# Fitting a minibinder to an ArsR family regulator

An aspartate stands at the edge of a largely nonpolar surface on the target, a DNA-binding transcriptional regulator of the ArsR family. A helical minibinder of 63 residues lies across this site.

Target sequence: MAAGAGSFESFEGGFDDPSADADDPSAEVLAEAAAAFGLLASSARLHLVWALAQGESDVSGLAERVGGALPAISQHLAKLKLAGLVRSRREGRRVVYLVDDPDVVTIVRLMVGQLADRRAEGAGAQTGARAGRLRGLGA

Starting binder: SNEIEKLLAKLIKRAAKKKNPILMALIFAFLAQLSKSGDPETKKMAEELAELLKKAIKKEENQ

Predicted structure:
Amino acid sequence: MAAGAGSFESFEGGFDDPSADADDPSAEVLAEAAAAFGLLASSARLHLVWALAQGESDVSGLAERVGGALPAISQHLAKLKLAGLVRSRREGRRVVYLVDDPDVVTIVRLMVGQLADRRAEGAGAQTGARAGRLRGLGA
Amino acid sequence: SNEIEKLLAKLIKRAAKKKNPILMALIFAFLAQLSKSGDPETKKMAEELAELLKKAIKKEENQ
């Protein structure tokens, strides 16, 4: 299902040709990028997407898994739903959320896997040169 | 490594074909994380895949 807000679909129109020579991206491209990064800039929202990639859940189950107050989880889910990343359905009196796009499931699993591997590499692969010199890593 | 690169290339092409901006943003975010890697091979892969994403978007605009 396409996003209801519509700004995420600007690729169809191509670039604004009068501005094509400018080095700056169009305002619409910047807004789409900012919206996408804003959606992804929350560890809670990323955790929600990852949890839903593993299986569908209602708000209470997600709140227990991710942490946080139910209203905050609901707001995160509303943002994810508006953006088209998750869907919902009614199941009796409960609303169940899901991610059913296999490409979204795949990329989320790759992202989590890569970050976990990077942390394991930082811990385990530093048996050689780097393990003893982490003092200045705050940069 | 090689398998992850092939999988990402497939995802990039499908995302561009679908014109799915959220899927593209997820891919871009992942490539951005890879480009922060201290491993030069991973950083190079991220750069090559970012170029592939750019080309795939451009190709789908022309179709």
């Amino acid at each position: 299902m396409a996003a209801g807000a519509g700004s995420f679909e600007s690729f169809e129109g191509g670039f604004d040709d009068p501005s094509a020579d400018a080095d700056d991206p169009s305002a619409e491209v910047l807004a789409e990028a900012a919206a996408a990064f804003g959606l992804l800039a929350s560890s809670a929202r990323l955790h929600l997407v990852w949890a839903l990639a593993q299986g569908e859940s209602d708000v209470s189950g997600l709140a227990e898994r991710v942490g946080g107050a139910l209203p905050a989880i609901s707001q995160h889910l509303a943002k994810l739903k508006l953006a088209g990343l998750v869907r919902s359905r009614r199941e009796g009196r409960r609303v169940v959320y899901l991610v059913d796009d296999p490409d979204v499931v795949t990329i989320v699993r790759l992202m989590v896997g890569q970050l976990a591997d990077r942390r394991a590499e930082g811990a385990g692969a530093q048996t050689g040169a780097r393990a003893g010199r982490l003092r200045g890593l705050g940069a | 490594s090689n398998e992850i690169e092939k999988l990402l290339a497939k995802l990039i092409k499908r995302a561009a074909k679908k014109k799915n901006p959220i899927l593209m943003a997820l891919i871009f975010a992942f490539l951005a994380q890879l480009s922060k890697s201290g491993d030069p091979e991973t950083k190079k892969m991220a750069e090559e895949l970012a170029e592939l994403l750019k080309k795939a978007i451009k190709k789908e605009e022309n179709q």

All structures and outcomes here are computed predictions, untested by experiment.

The aspartate, D103, initially forms salt bridges with the binder's R14 and K18. The binder's first helix also meets target T106, I107 and L110, while its second reaches from target A36 and F37 to R118. Each design edits the incumbent, the best binder so far, and is compared with it.

## L to I at position 11

In this variant, the binder's predicted hold is stronger, and it becomes the incumbent. Isoleucine meets the same target residues as leucine: D103, T106 and I107. The pose shifts and some packing elsewhere is lost, so contacts alone do not explain the gain. Branching nearer the backbone may fit better.

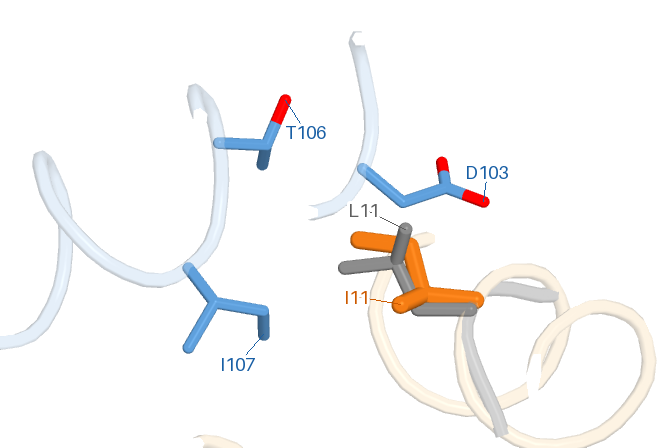
L to I at position 11, with the old side chain gray, the new one orange, and target D103, T106 and I107 blue. These views use one predicted model apiece and draw its polar contacts as dashes; the text goes by what most predictions agree on, which may be fewer bonds.

## I to M at position 11, R to Y at position 14, P to R at position 21

The predicted effect on binding is strongly detrimental, and no reliable pose emerges. Tyrosine cannot reproduce R14's salt bridge with target D103, methionine reshapes the side chain facing I107, and arginine replaces a compact ring beside E32. Any could contribute.

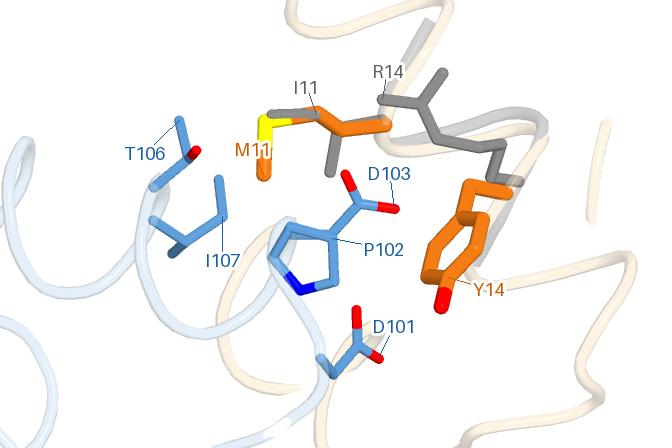
I to M at position 11 and R to Y at position 14, overlaid on the earlier pose near target D103 and I107.

## F to W at position 30, A to I at position 50

This form is predicted to grip far less tightly, and its placement is uncertain. Binder F30 rests against target L110 and M111, where tryptophan may be too bulky. Binder A50 has no lasting target contact, but enlarging it could disturb the fold.

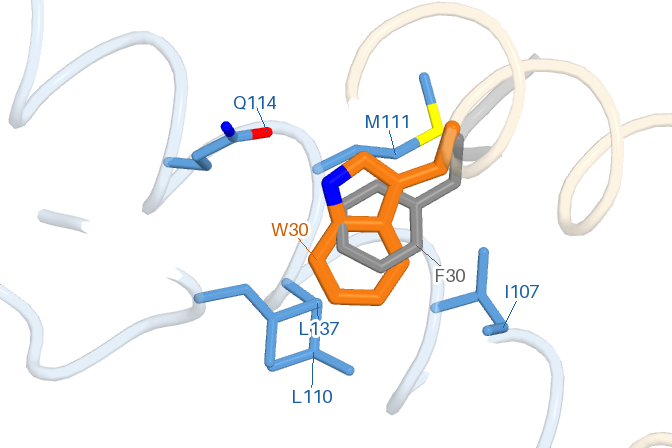
F to W at position 30, overlaid on the earlier pose near target L110 and M111.

## I to K at position 11

With lysine here, the modelled hold is far weaker, with no dependable pose. Target D103 offers an opposite charge, but I11 also lies against T106 and I107. This lone edit suggests that nonpolar packing matters more here than a possible salt bridge.

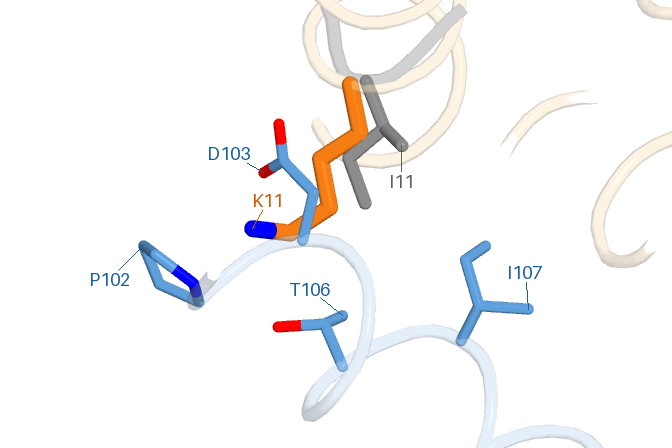
I to K at position 11, overlaid on the earlier pose near target D103, T106 and I107.

## K to R at position 19, Q to I at position 33

The computed effect on binding is favorable, and both edits are kept. Glutamine 33 meets only target L115, whereas isoleucine also reaches M111 and Q114. Loop position 19 makes no steady contact in either form, so broader nonpolar packing is the likelier cause, though it is not tested alone.

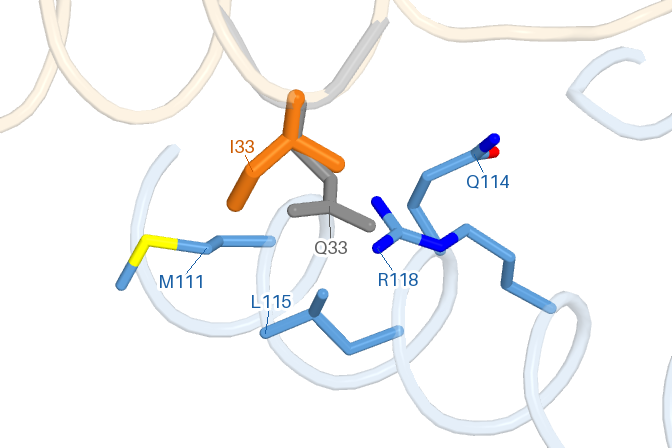
Q to I at position 33, shown in the new pose beside target M111, Q114 and L115.

## I to F at position 4, L to Q at position 7, P to L at position 21

This binder is expected to grip less tightly, so the incumbent stays. Position 4 trades target L134 for L110 and G138, position 7 still grazes T106, and leucine 21 settles against E32, which proline only brushes. These contacts offer no clear explanation.

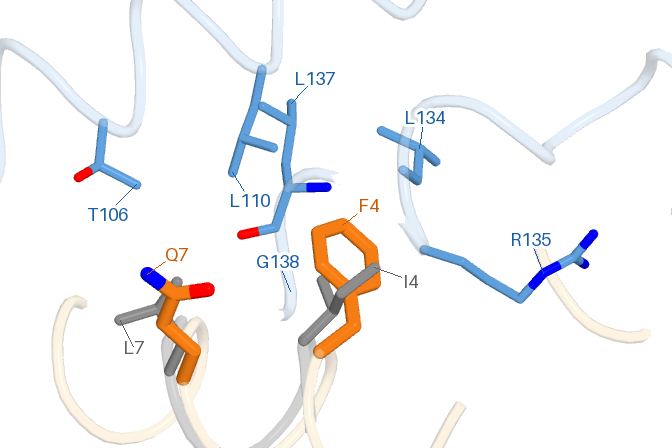
I to F at position 4 and L to Q at position 7, near target T106, L110, L134 and G138.

## I to T at position 11, L to H at position 23, I to M at position 33

Here the predicted hold is far weaker, and the binder cannot be placed reliably. Polar groups replace I11 and L23, which together cover target D103, V104, T106 and I107, and may be costly to bury. Methionine could also alter the fit against target M111 and L115.

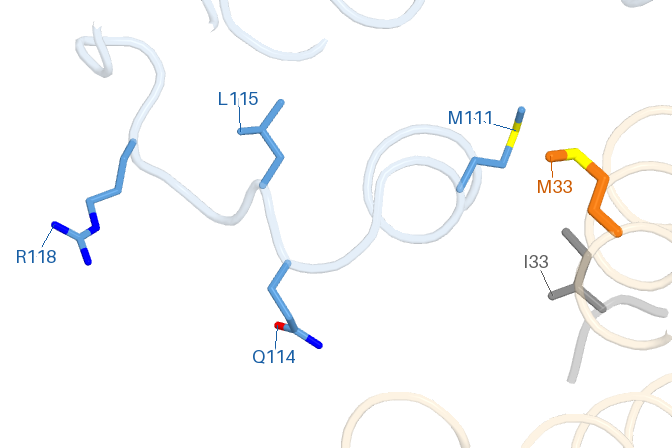
I to M at position 33, beside target M111, Q114 and L115.

## R to Q at position 14, P to R at position 21, A to V at position 25

The modelled effect on binding is severely detrimental, leaving no trustworthy pose. Glutamine lacks the charge that pairs with target D103, valine may crowd A36 and F37, and arginine adds bulk near E32. Their contributions cannot be separated.

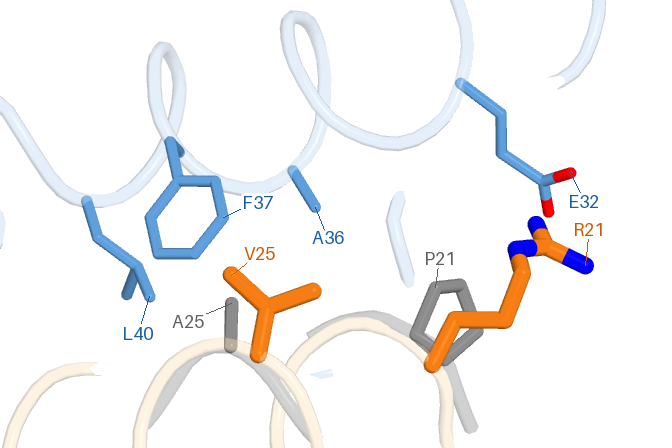
A to V at position 25 and P to R at position 21, overlaid on the earlier pose near target E32, A36 and F37.

## F to L at position 28

The leucine form is predicted to grip about as tightly, and is not adopted. Contact with target F37 becomes glancing, while binder L7 gains packing against target T106. The aromatic ring appears dispensable when its replacement is nonpolar.

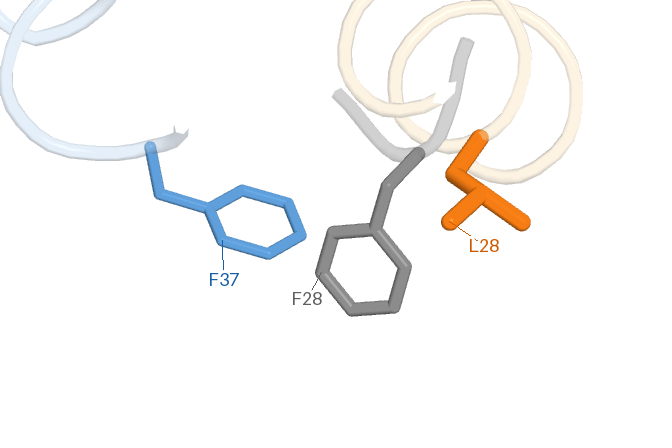
F to L at position 28, beside target F37.

## L to I at position 8, K to Q at position 36

In this variant, the computed hold is stronger, and both edits carry forward. Position 8 still rests on target L110, and position 36 still skims R118, leaving the gain unexplained by contacts. Removing a positive charge near that arginine may ease repulsion.

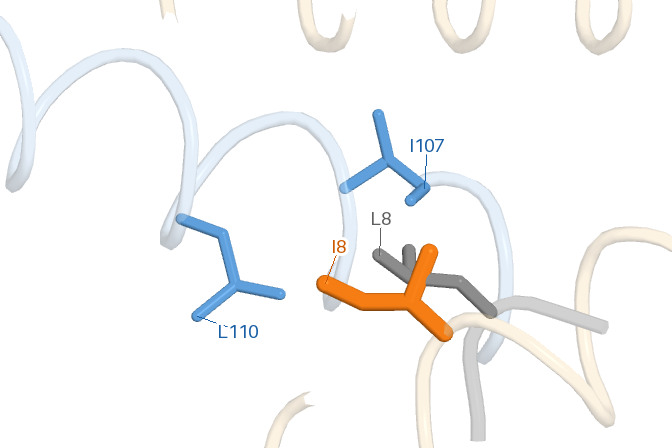
L to I at position 8, near target I107 and L110.

## N to Y at position 20, F to D at position 28

The expected effect on binding is strongly detrimental, with no credible pose. Unlike the tolerated leucine, aspartate brings a charge to the ring of target F37, a plausible penalty. Tyrosine also enlarges a loop residue that only brushes target D101.

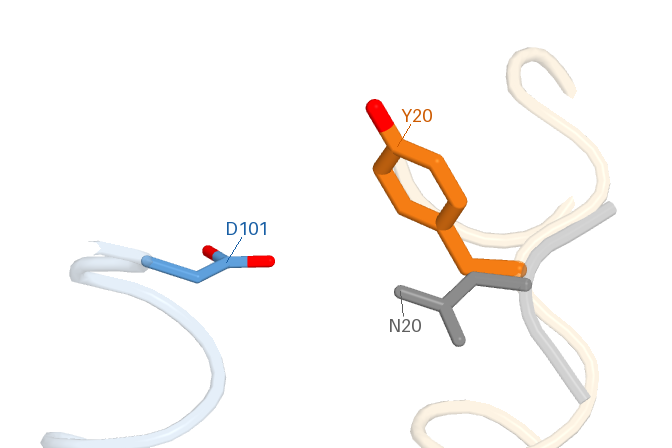
N to Y at position 20, overlaid on the earlier pose near target D101.

## I to A at position 11, L to H at position 23

This form is modelled to grip far less tightly, and its position is unresolved. Alanine probably leaves a gap against target T106 and I107, while histidine puts a polar ring where leucine meets D103 and V104. Either could undermine the patch.

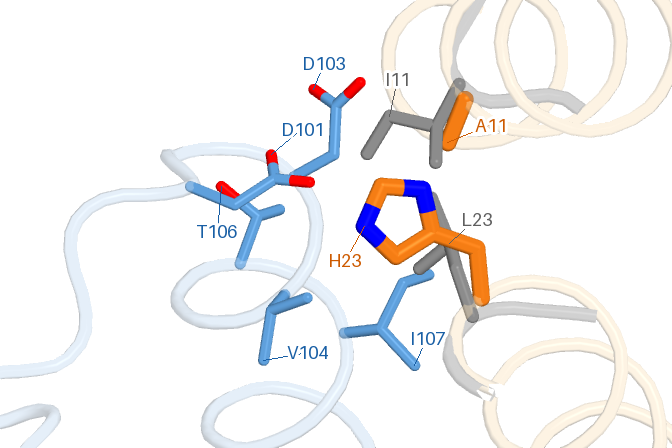
I to A at position 11 and L to H at position 23, overlaid on the earlier pose near target D103, V104 and I107.

## K to V at position 18, L to M at position 26

The predicted hold is weaker in this design. Valine loses lysine's faint contact with target D101 and D103. In a shifted pose, methionine keeps target L40 and V108 and adds V104 and I107. Lost charge attraction or methionine's flexibility may outweigh the wider reach.

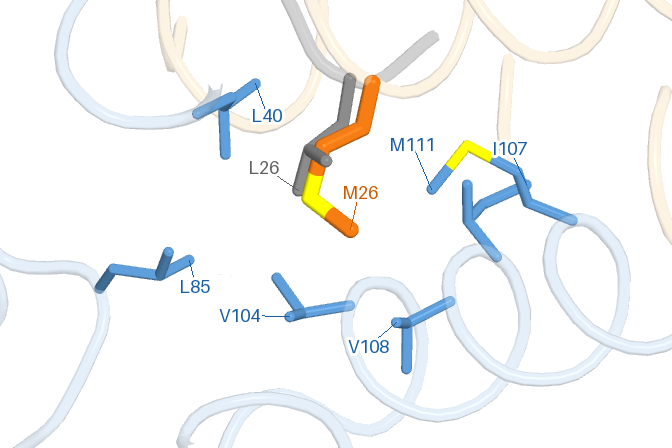
L to M at position 26, among target L40, V104, I107 and V108.

## K to R at position 18, A to K at position 29, K to M at position 58

The computed effect on binding is heavily detrimental. The pose shifts: R18 forms a salt bridge with target D101, M58 reaches target P25, and I33 loses target Q114. Where alanine 29 grazes target M111, lysine presses against F37, L46 and M111, perhaps burying its charge without a partner.

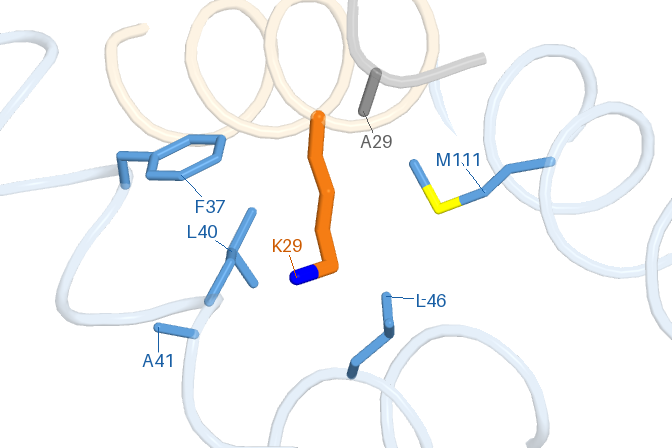
A to K at position 29, among target F37, L46 and M111.

## I to L at position 4, P to V at position 21, F to T at position 30

This binder is predicted to grip more tightly and becomes the incumbent. Leucine 4 gains contact with target L110, and valine 21 retains E32. Threonine 30 keeps target L110 and M111 but gives up I107, which binder L23 now meets. The smaller residue may let its neighbors settle, though no edit can be credited alone.

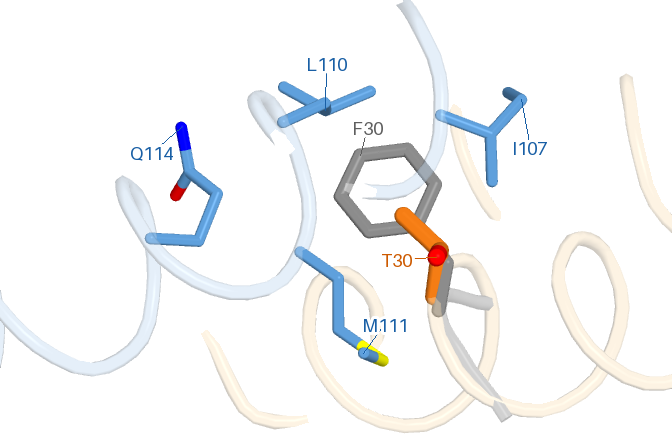
F to T at position 30, near target I107, L110 and M111.

## N to Q at position 62

The modelled hold is essentially unchanged, and the incumbent remains. Neither amide makes lasting target contact from this end of the binder's third helix, which probably explains the indifference.

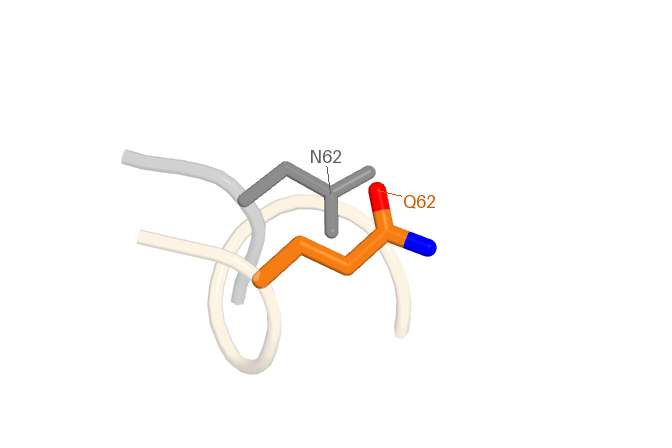
N to Q at position 62, with no target residue close enough to draw.

## K to G at position 10, E to K at position 51

The predicted effect on binding is detrimental. Neither position steadily touches the target before or after, yet binder V21 loses target E32, and A25 and F28 lose target F37. Glycine may loosen the first helix, or the charge reversal may unsettle the fold.

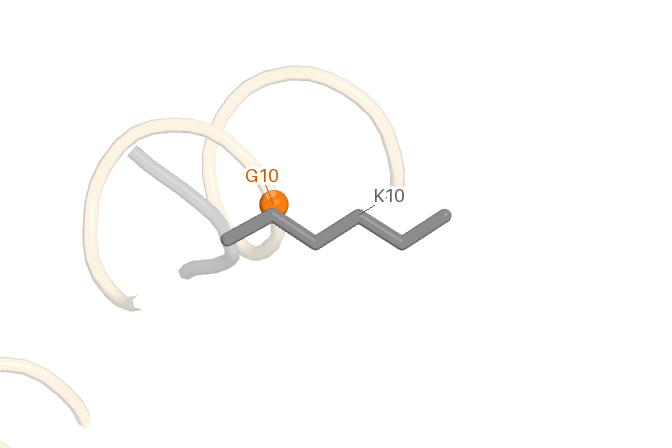
K to G at position 10, with no target residue within drawing range.

## I to T at position 27, K to E at position 59

This form is expected to grip far less tightly and is set aside. Threonine still meets target I107, and position 59 still lacks steady contact. However, binder V21, A25 and L26 lose target E32, F37 and V108, respectively. A hydroxyl in nonpolar surroundings may disturb the seating of the second helix.

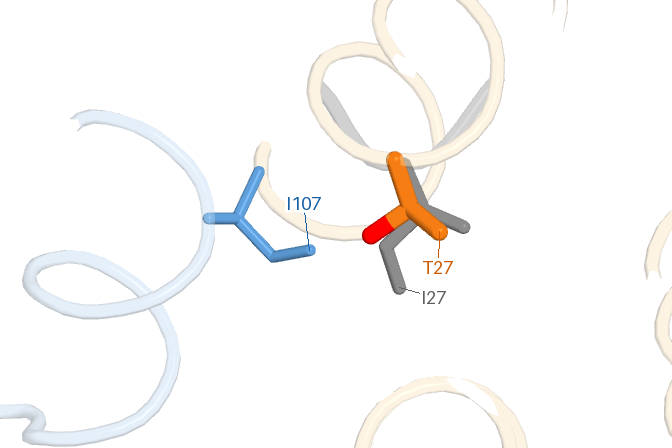
I to T at position 27, beside target I107.

## The resulting binder and its site

The best design is the one that introduces L4, V21 and T30, while inheriting I8, I11, R19, I33 and Q36. Its predicted binding is far better than that of the starting binder, and its interface is modelled with confidence.

Final binder: SNELEKLIAKIIKRAAKKRNVILMALIFATLAILSQSGDPETKKMAEELAELLKKAIKKEENQ

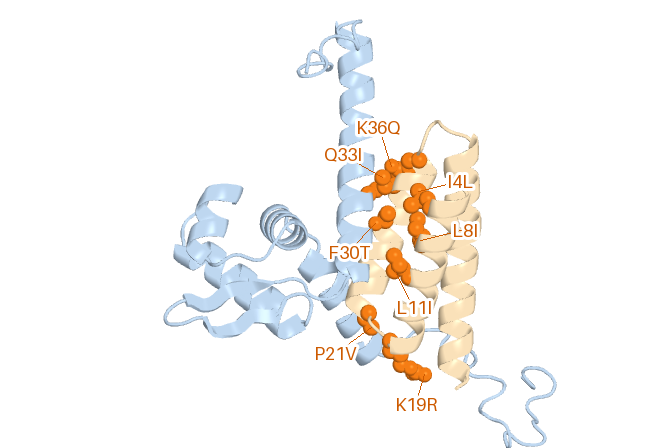
The final complex, with the target pale blue, the binder pale orange, and side chains that differ from the start as orange spheres.

The predictions favor aliphatic side chains along the target helix bearing I107: binder I11, L23 and I27 around I107 itself, L4 and I8 on L110, and I33 on M111 and L115. Small T30 suffices against target L110 and M111. Binder I22, A25, L26 and a nonpolar residue at 28 cover the patch around target F37 and L40. At the margins, binder R14 pairs with target D103, and Q36 hydrogen-bonds to target R118.

The clearest thing to avoid is lysine at position 11. With less certainty, because the edits come in groups, the predictions also disfavor charge at 28 or 29, polar residues at 23 or 27, added bulk at 25 or 30, loss of the charge at 14, and glycine within the first helix.